Side-chain replacements in a minibinder against a TipAS domain

The target is the TipAS antibiotic-recognition domain-containing protein from Bacillota.

Target sequence: MQKEAKILWGHTDAWKEFEQKNAHTDAEQAGRQLMDILTSVGAMQTLAPDAPAVQEKIAALQNHITTHFYTCTGEILASLGQMYVQDDRFRKNIDKQCGEGAAEFIHRAIDIYCKKEE

Starting minibinder sequence: MKSKFQKRFELFEKIAKKVLPEVSPFVKALLLTMFFTYNPDDEDETEEEIREFIEDIKKKYAKLEEELKKNQ

Predicted complex (target, then binder):
Amino acid sequence: MQKEAKILWGHTDAWKEFEQKNAHTDAEQAGRQLMDILTSVGAMQTLAPDAPAVQEKIAALQNHITTHFYTCTGEILASLGQMYVQDDRFRKNIDKQCGEGAAEFIHRAIDIYCKKEE
Amino acid sequence: MKSKFQKRFELFEKIAKKVLPEVSPFVKALLLTMFFTYNPDDEDETEEEIREFIEDIKKKYAKLEEELKKNQ
Repeated sequence: MQKEAKILWGHTDAWKEFEQKNAHTDAEQAGRQLMDILTSVGAMQTLAPDAPAVQEKIAALQNHITTHFYTCTGEILASLGQMYVQDDRFRKNIDKQCGEGAAEFIHRAIDIYCKKEE
Repeated sequence: MKSKFQKRFELFEKIAKKVLPEVSPFVKALLLTMFFTYNPDDEDETEEEIREFIEDIKKKYAKLEEELKKNQ
């Protein structure tokens, strides 16, 4: 049945959405802005991951992806957060760019954000 | 003149498009976003390195996708 695909992927093909948006968006700038948002979250590691300022930045992350790349569902966002800590390449890169421990902190903040949207 | 990012992205698109028919919309989303959140430092990525990146994402997230299907 196609119901599971609709729940996991929404209504559209993310690559097709990105190609359509890329005709009107600077992809390099959109990618840099993505990392800037992650850096902002990493800069707030002294706060609790459920702090309003942290959660507001996670909402901005989801909105940025939705605006410039594809419709970023909560399930996709949660999966990205898991990838940041489960893959050594991404964990090390995020920690280098956004601050030591940032990947773990971002992952925890995303999980909290996604639970609130259930 | 193309930037380092533009050259890397064009190569990524070329290679990724060959595997797009084999992967779900979910994996397509992850491939795209993970590419933008991983930028190897100073070095020009070779075609082989980008292919390895794409294959690693496919493998890891095929497992995650399977787990999500079991929970539905």

All structures and outcomes described here come from computation, and none from measurement.

1. The first design replaces proline 25 with phenylalanine, phenylalanine 36 with aspartate and leucine 64 with isoleucine. Predicted binding is reduced, and the starting sequence is kept. Originally, binder Pro25 rests on target Trp9, and binder Phe36 lies against target Phe18, Ala27, Gly31 and Phe69. A charge in that nonpolar site is plausibly costly, but the new complex cannot be modelled reliably and the three effects cannot be separated.

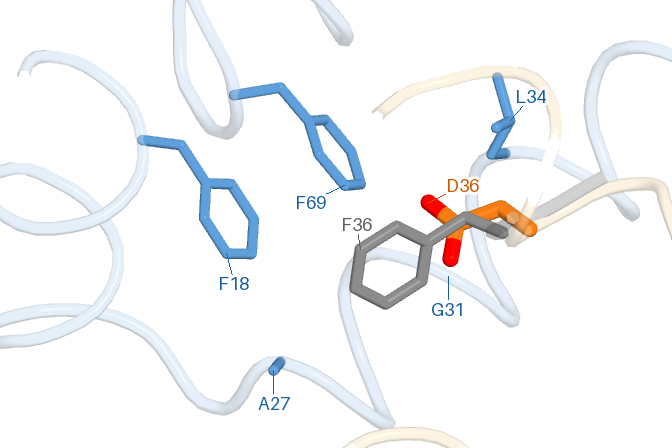
Phenylalanine 36 to aspartate, with the old side chain in gray, the new one in orange, and target Phe18, Ala27, Gly31, Leu34 and Phe69 in blue. These views use one predicted model apiece and draw its polar contacts as dashes; the description keeps to bonds found in a majority of the models.

2. Changing leucine 68 to arginine leaves predicted binding unchanged, and the replacement is not retained. In the binder's third helix, Leu68 contacts target Leu8, whereas the arginine only grazes target Glu75 and forms no salt bridge.

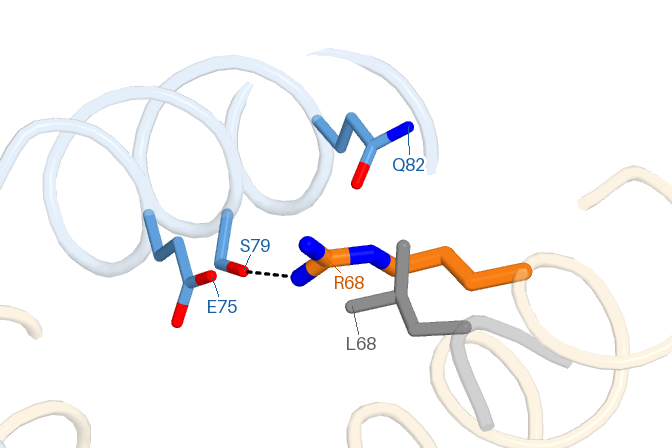
Leucine 68 to arginine near target Glu75, Ser79 and Gln82, with the old binder superimposed on the new pose.

3. With methionine 34 changed to tryptophan, the predicted effect is neutral, so the starting sequence stays. From the binder's second helix, Met34 reaches target Leu80, Met83, Tyr84 and Phe90. Tryptophan keeps only Met83 and Phe90, suggesting that this patch tolerates extra bulk without rewarding it.

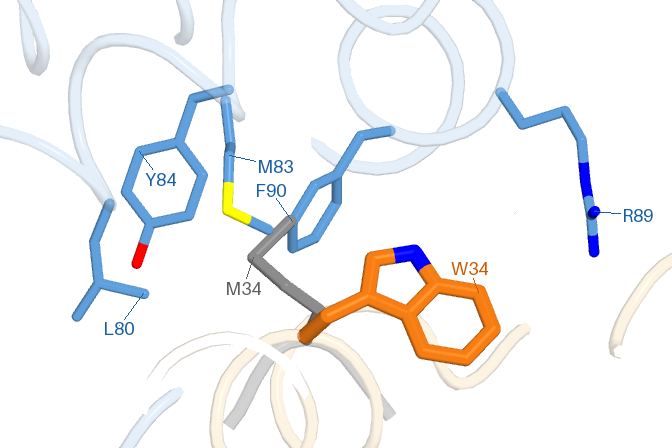
Methionine 34 to tryptophan, with target Leu80, Met83, Tyr84, Arg89 and Phe90.

4. Replacing proline 25 with serine is computed to be favorable, and this becomes the best design so far. At the start of the binder's second helix, packing on target Trp9 gives way to hydrogen bonds with the backbone of target Thr12 and Ala14. A small hydrogen-bond donor probably suits this exposed backbone better than proline, which has no donor to offer.

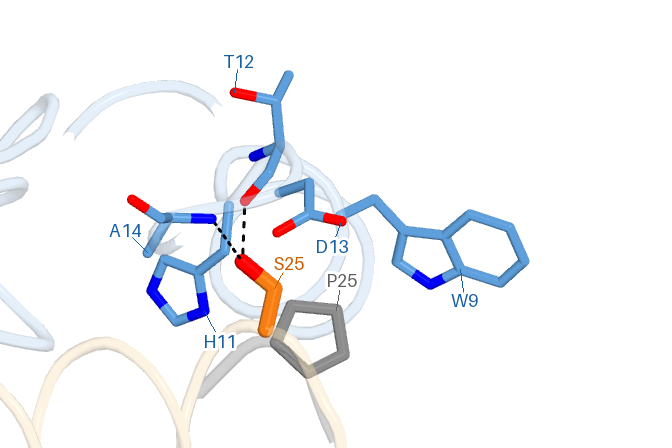
Proline 25 to serine, with target Trp9, His11, Thr12, Asp13 and Ala14.

5. The next design changes phenylalanine 5 to leucine, glutamate 13 to glutamine and aspartate 56 to glutamate. Predicted affinity is about the same, and none is carried forward. Binder residue 5 shifts from target Ala27 and Glu28 to Glu28 and Arg32. Binder Gln13 settles against target Trp15, while binder Glu56 loses the aspartate's salt bridge to target Arg89. These changes may cancel, or each may matter little.

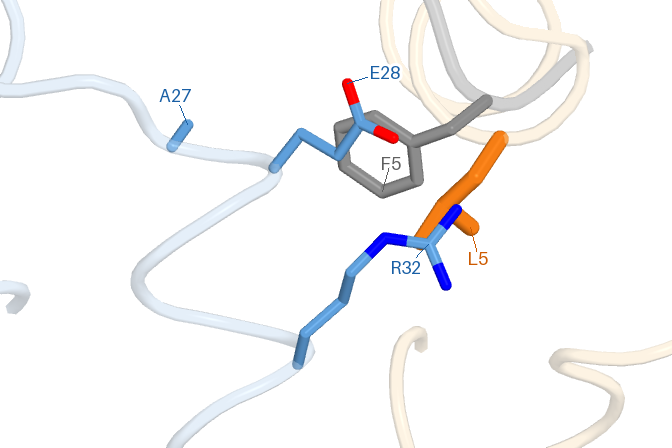
Phenylalanine 5 to leucine, with target Ala27, Glu28 and Arg32.

6. When serine 25 is changed to leucine and glutamine 72 to valine, the modelled interaction gets weaker, and both are dropped. Binder Leu25 touches target Thr12 and Asp13 but lacks the serine's hydrogen bonds, and the binder's last residue loses its contact with target Leu8. The result fits a preference for a small polar residue at 25, although the valine may contribute.

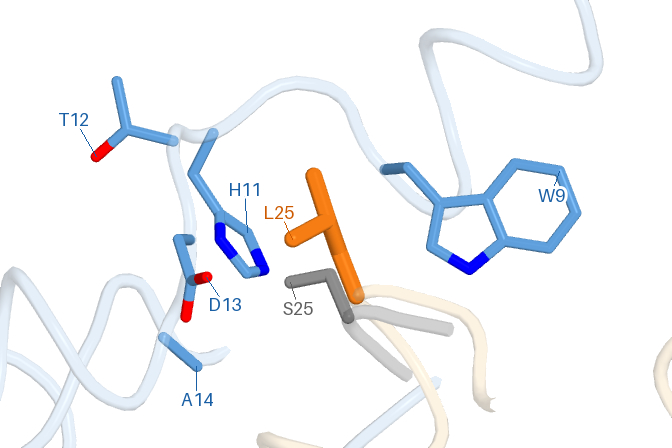
Serine 25 to leucine, with target Trp9, His11, Thr12, Asp13 and Ala14.

7. Changing phenylalanine 5 to glutamine, alanine 16 to glycine and leucine 30 to arginine lowers predicted affinity, so design 4 remains the best so far. Binder Gln5 keeps target Glu28 but loses Ala27. Binder Gly16 has no methyl group to rest on target Trp15, and glycine also tends to loosen helices. Binder Arg30 gives up target Leu80 for contact with Ile76 and a hydrogen bond to Ser79. Lost nonpolar packing at any of these sites could be responsible.

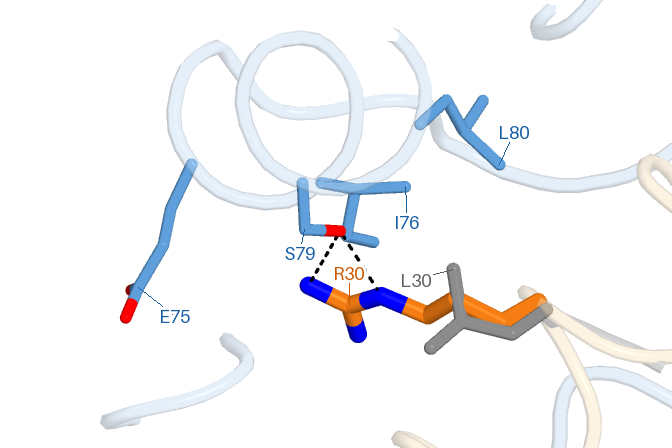
Leucine 30 to arginine, with target Glu75, Ile76, Ser79 and Leu80.

8. Replacing phenylalanine 12 with tyrosine and phenylalanine 36 with lysine greatly reduces predicted binding, and neither is kept. No dependable binding geometry emerges. Binder Phe12 normally lies on target Trp15, where an added hydroxyl might fit poorly. The lysine is the more drastic replacement, bringing a charge to the site lined by target Phe18 and Phe69, but it is not tested alone.

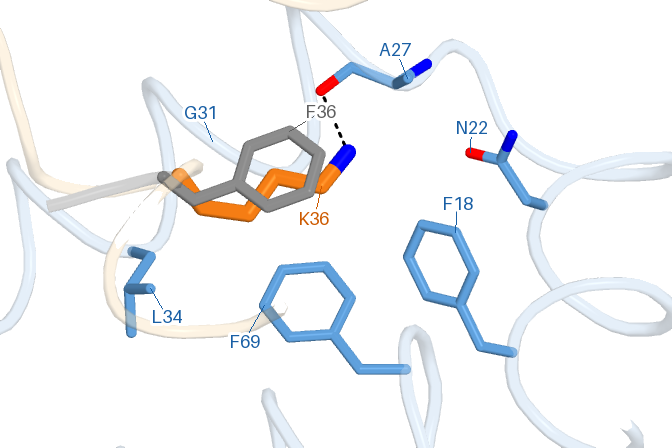
Phenylalanine 36 to lysine, with target Phe18, Asn22, Ala27, Gly31, Leu34 and Phe69.

9. For leucine 30 to alanine, phenylalanine 36 to leucine and leucine 64 to aspartate together, the predicted effect is strongly negative, and the set is discarded. The binder's placement is again uncertain. Beforehand, its Leu30 contacts target Ser79 and Leu80, and its Leu64 skims target Ser79, Gln82 and Met83. Since leucine at 36 is uncharged, that site may need the size or flat ring of phenylalanine, though the accompanying replacements could also explain the loss.

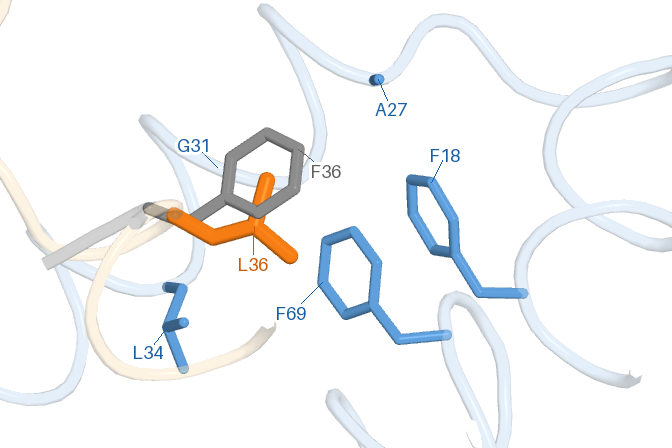
Phenylalanine 36 to leucine, with target Phe18, Ala27, Gly31, Leu34 and Phe69.

10. Leucine 64 to isoleucine, made alone, leaves the modelled interaction about as strong as before and is not adopted. The binder's isoleucine sits more closely on target Met83, while the salt bridge from binder Lys17 to target Glu19 disappears. Its neutrality here suggests that the loss in design 1 arises at position 25 or 36.

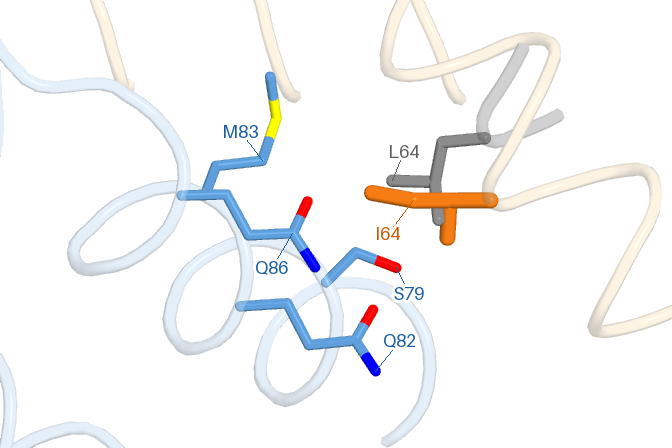
Leucine 64 to isoleucine, with target Ser79, Gln82, Met83 and Gln86.

11. Changing methionine 34 to serine improves predicted binding, giving a new best design so far. Binder Ser34 keeps target Phe90 but no longer reaches Leu80, Met83 or Tyr84, and binder Phe53 gains contact with target Arg89. The contacts do not readily explain the gain. A small residue may let the surrounding surfaces settle together, which would also fit the lack of benefit from tryptophan.

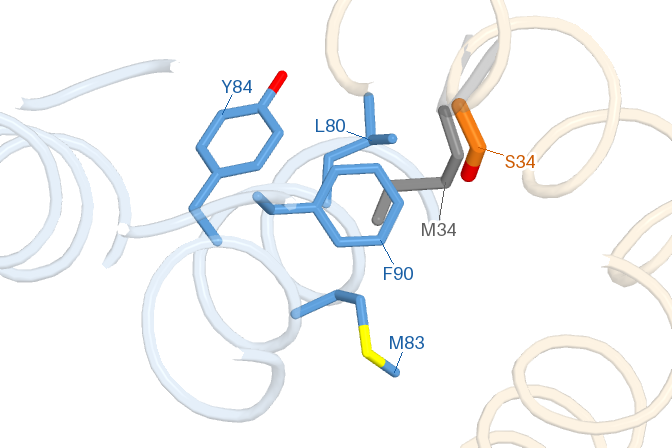
Methionine 34 to serine, with target Leu80, Met83, Tyr84 and Phe90.

12. With leucine 30 changed to alanine and leucine 68 to arginine, the modelled interaction gets stronger, and both are carried forward. Binder Ala30 largely withdraws from target Ser79 and Leu80, while binder Tyr61 gains contact with Leu80 and Phe90. Where binder Leu68 merely touches target Glu75, the arginine forms a salt bridge with it, hydrogen-bonds to target Ser79 and Gln82, and lies against Trp9 and Ala78. The same arginine is neutral in design 2, so these contacts may depend on the smaller residues now at 30 and 34, or on Ser25.

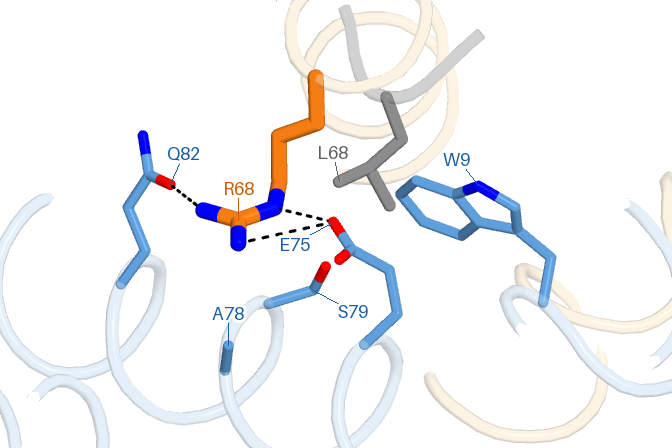
Leucine 68 to arginine, with target Trp9, Glu75, Ala78, Ser79 and Gln82.

13. The combination of phenylalanine 5 to glutamine, aspartate 56 to glutamate and lysine 69 to tyrosine is computed to be highly unfavorable and is set aside. Binder Gln5 again loses target Ala27. Binder Glu56 loses the salt bridge to target Arg89 yet stays near the like charge of Asp87, and binder Tyr69 contacts target Lys6 in place of Trp9. Glu56 is tolerated in design 5, which casts some suspicion on the other two replacements.

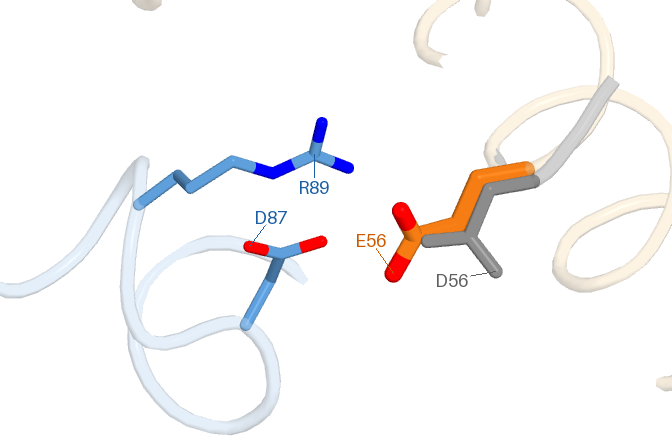
Aspartate 56 to glutamate, with target Asp87 and Arg89.

14. Predicted affinity is lower when lysine 69 alone is changed to phenylalanine, so design 12 remains the best so far. The binder's lysine lies against target Trp9, whereas phenylalanine finds no lasting partner. Both aromatic residues tried here lose that contact, suggesting that a long, flexible, positively charged side chain meets the tryptophan ring more easily.

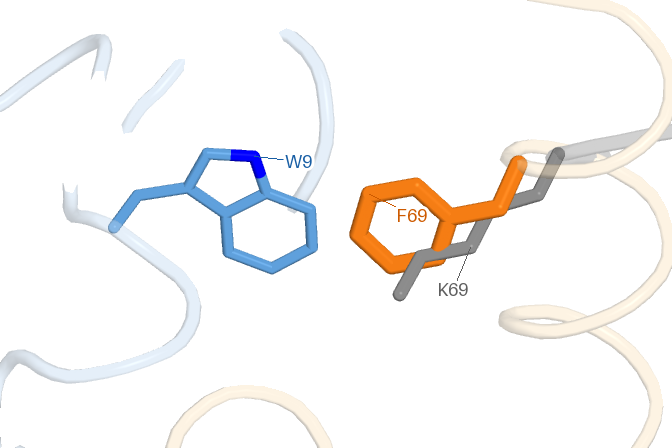
Lysine 69 to phenylalanine, with target Trp9.

15. Replacing asparagine 39 with glutamate, aspartate 42 with asparagine and leucine 64 with isoleucine has a positive predicted effect, and all three are retained. In the loop after the binder's second helix, Asn39 only brushes the target. Glu39 forms a salt bridge with target Lys96, contacts Asn93 and makes a backbone-to-backbone hydrogen bond with Arg89. Binder residue 42 has no persistent contact in either form, and Ile64 adds target Gln86. Binder Ser25 loses its remaining hydrogen bond, to target Thr12. Glu39 is a plausible source of the gain, since Ile64 alone is neutral in design 10, but it is not isolated.

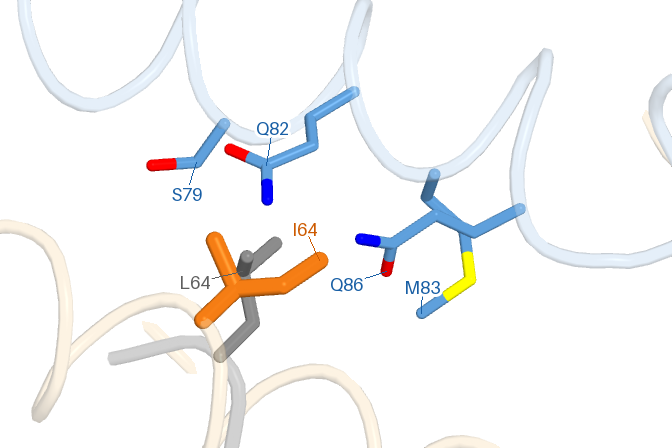
Leucine 64 to isoleucine, with target Ser79, Gln82, Met83 and Gln86.

16. Changing glutamate 13 to methionine and isoleucine 57 to leucine reduces predicted binding, and neither is adopted. Binder Met13 keeps target Trp15, adds Phe18 and removes a like-charge pairing with Glu19. Binder Leu57 adds target Met83 to its contact with Phe90. However, binder Phe12 leaves Trp15, and binder Ile64 leaves Met83 and Gln86, so the new side chains may displace useful packing by their neighbors.

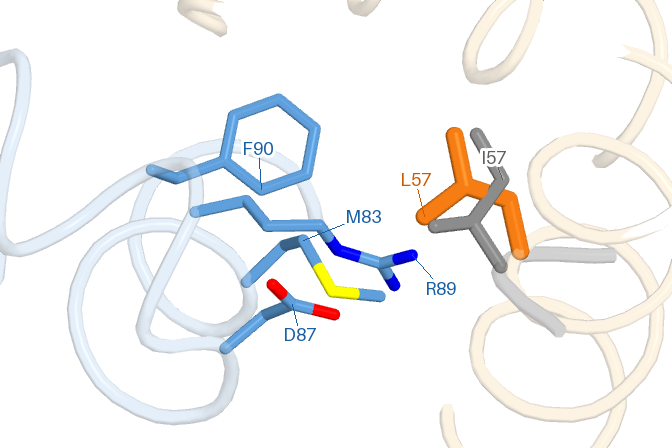
Isoleucine 57 to leucine, with target Met83, Asp87, Arg89 and Phe90.

Design 15 is the best overall, with a confidently modelled interface and much stronger predicted binding than the starting sequence. It carries Ser25, Ala30, Ser34, Glu39, Asn42, Ile64 and Arg68.

Final minibinder sequence: MKSKFQKRFELFEKIAKKVLPEVSSFVKAALLTSFFTYEPDNEDETEEEIREFIEDIKKKYAKIEEERKKNQ

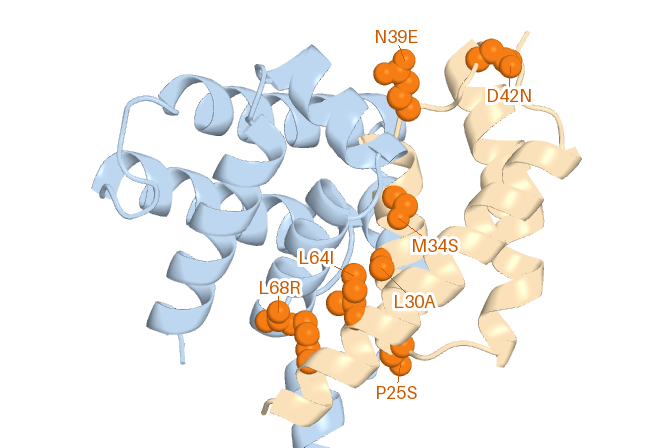
The final complex, with the target in pale blue, the binder in pale orange and the side chains that differ from the start as orange spheres.

The predictions favor a binder that covers the target's aromatic residues with mostly nonpolar side chains. Binder Phe9, Phe12, Ala16, Leu20 and Leu32 cover target Trp15 and Phe18, while Ala29 and Thr33 hydrogen-bond to target Tyr70. Binder Phe36 sits against target Gly31 and Phe69, and Tyr38, Phe53 and Ile57 gather around target Phe90. Small residues are favored along the binder's second helix: serine at 25 and 34 and, together with Arg68, alanine at 30.

Around this core, the models favor complementary charges, with binder Glu39 facing target Lys96, Arg68 facing Glu75, and Asp56 and Lys60 facing Arg89 and Asp87. Lysine is preferred at 69, against target Trp9.

The predictions argue against an aromatic residue at binder position 69. On the weaker evidence of combined replacements, they also discourage replacing Phe36, placing a bulky nonpolar residue at 25 or glutamine at 5, and adding contacts at the expense of neighboring ones.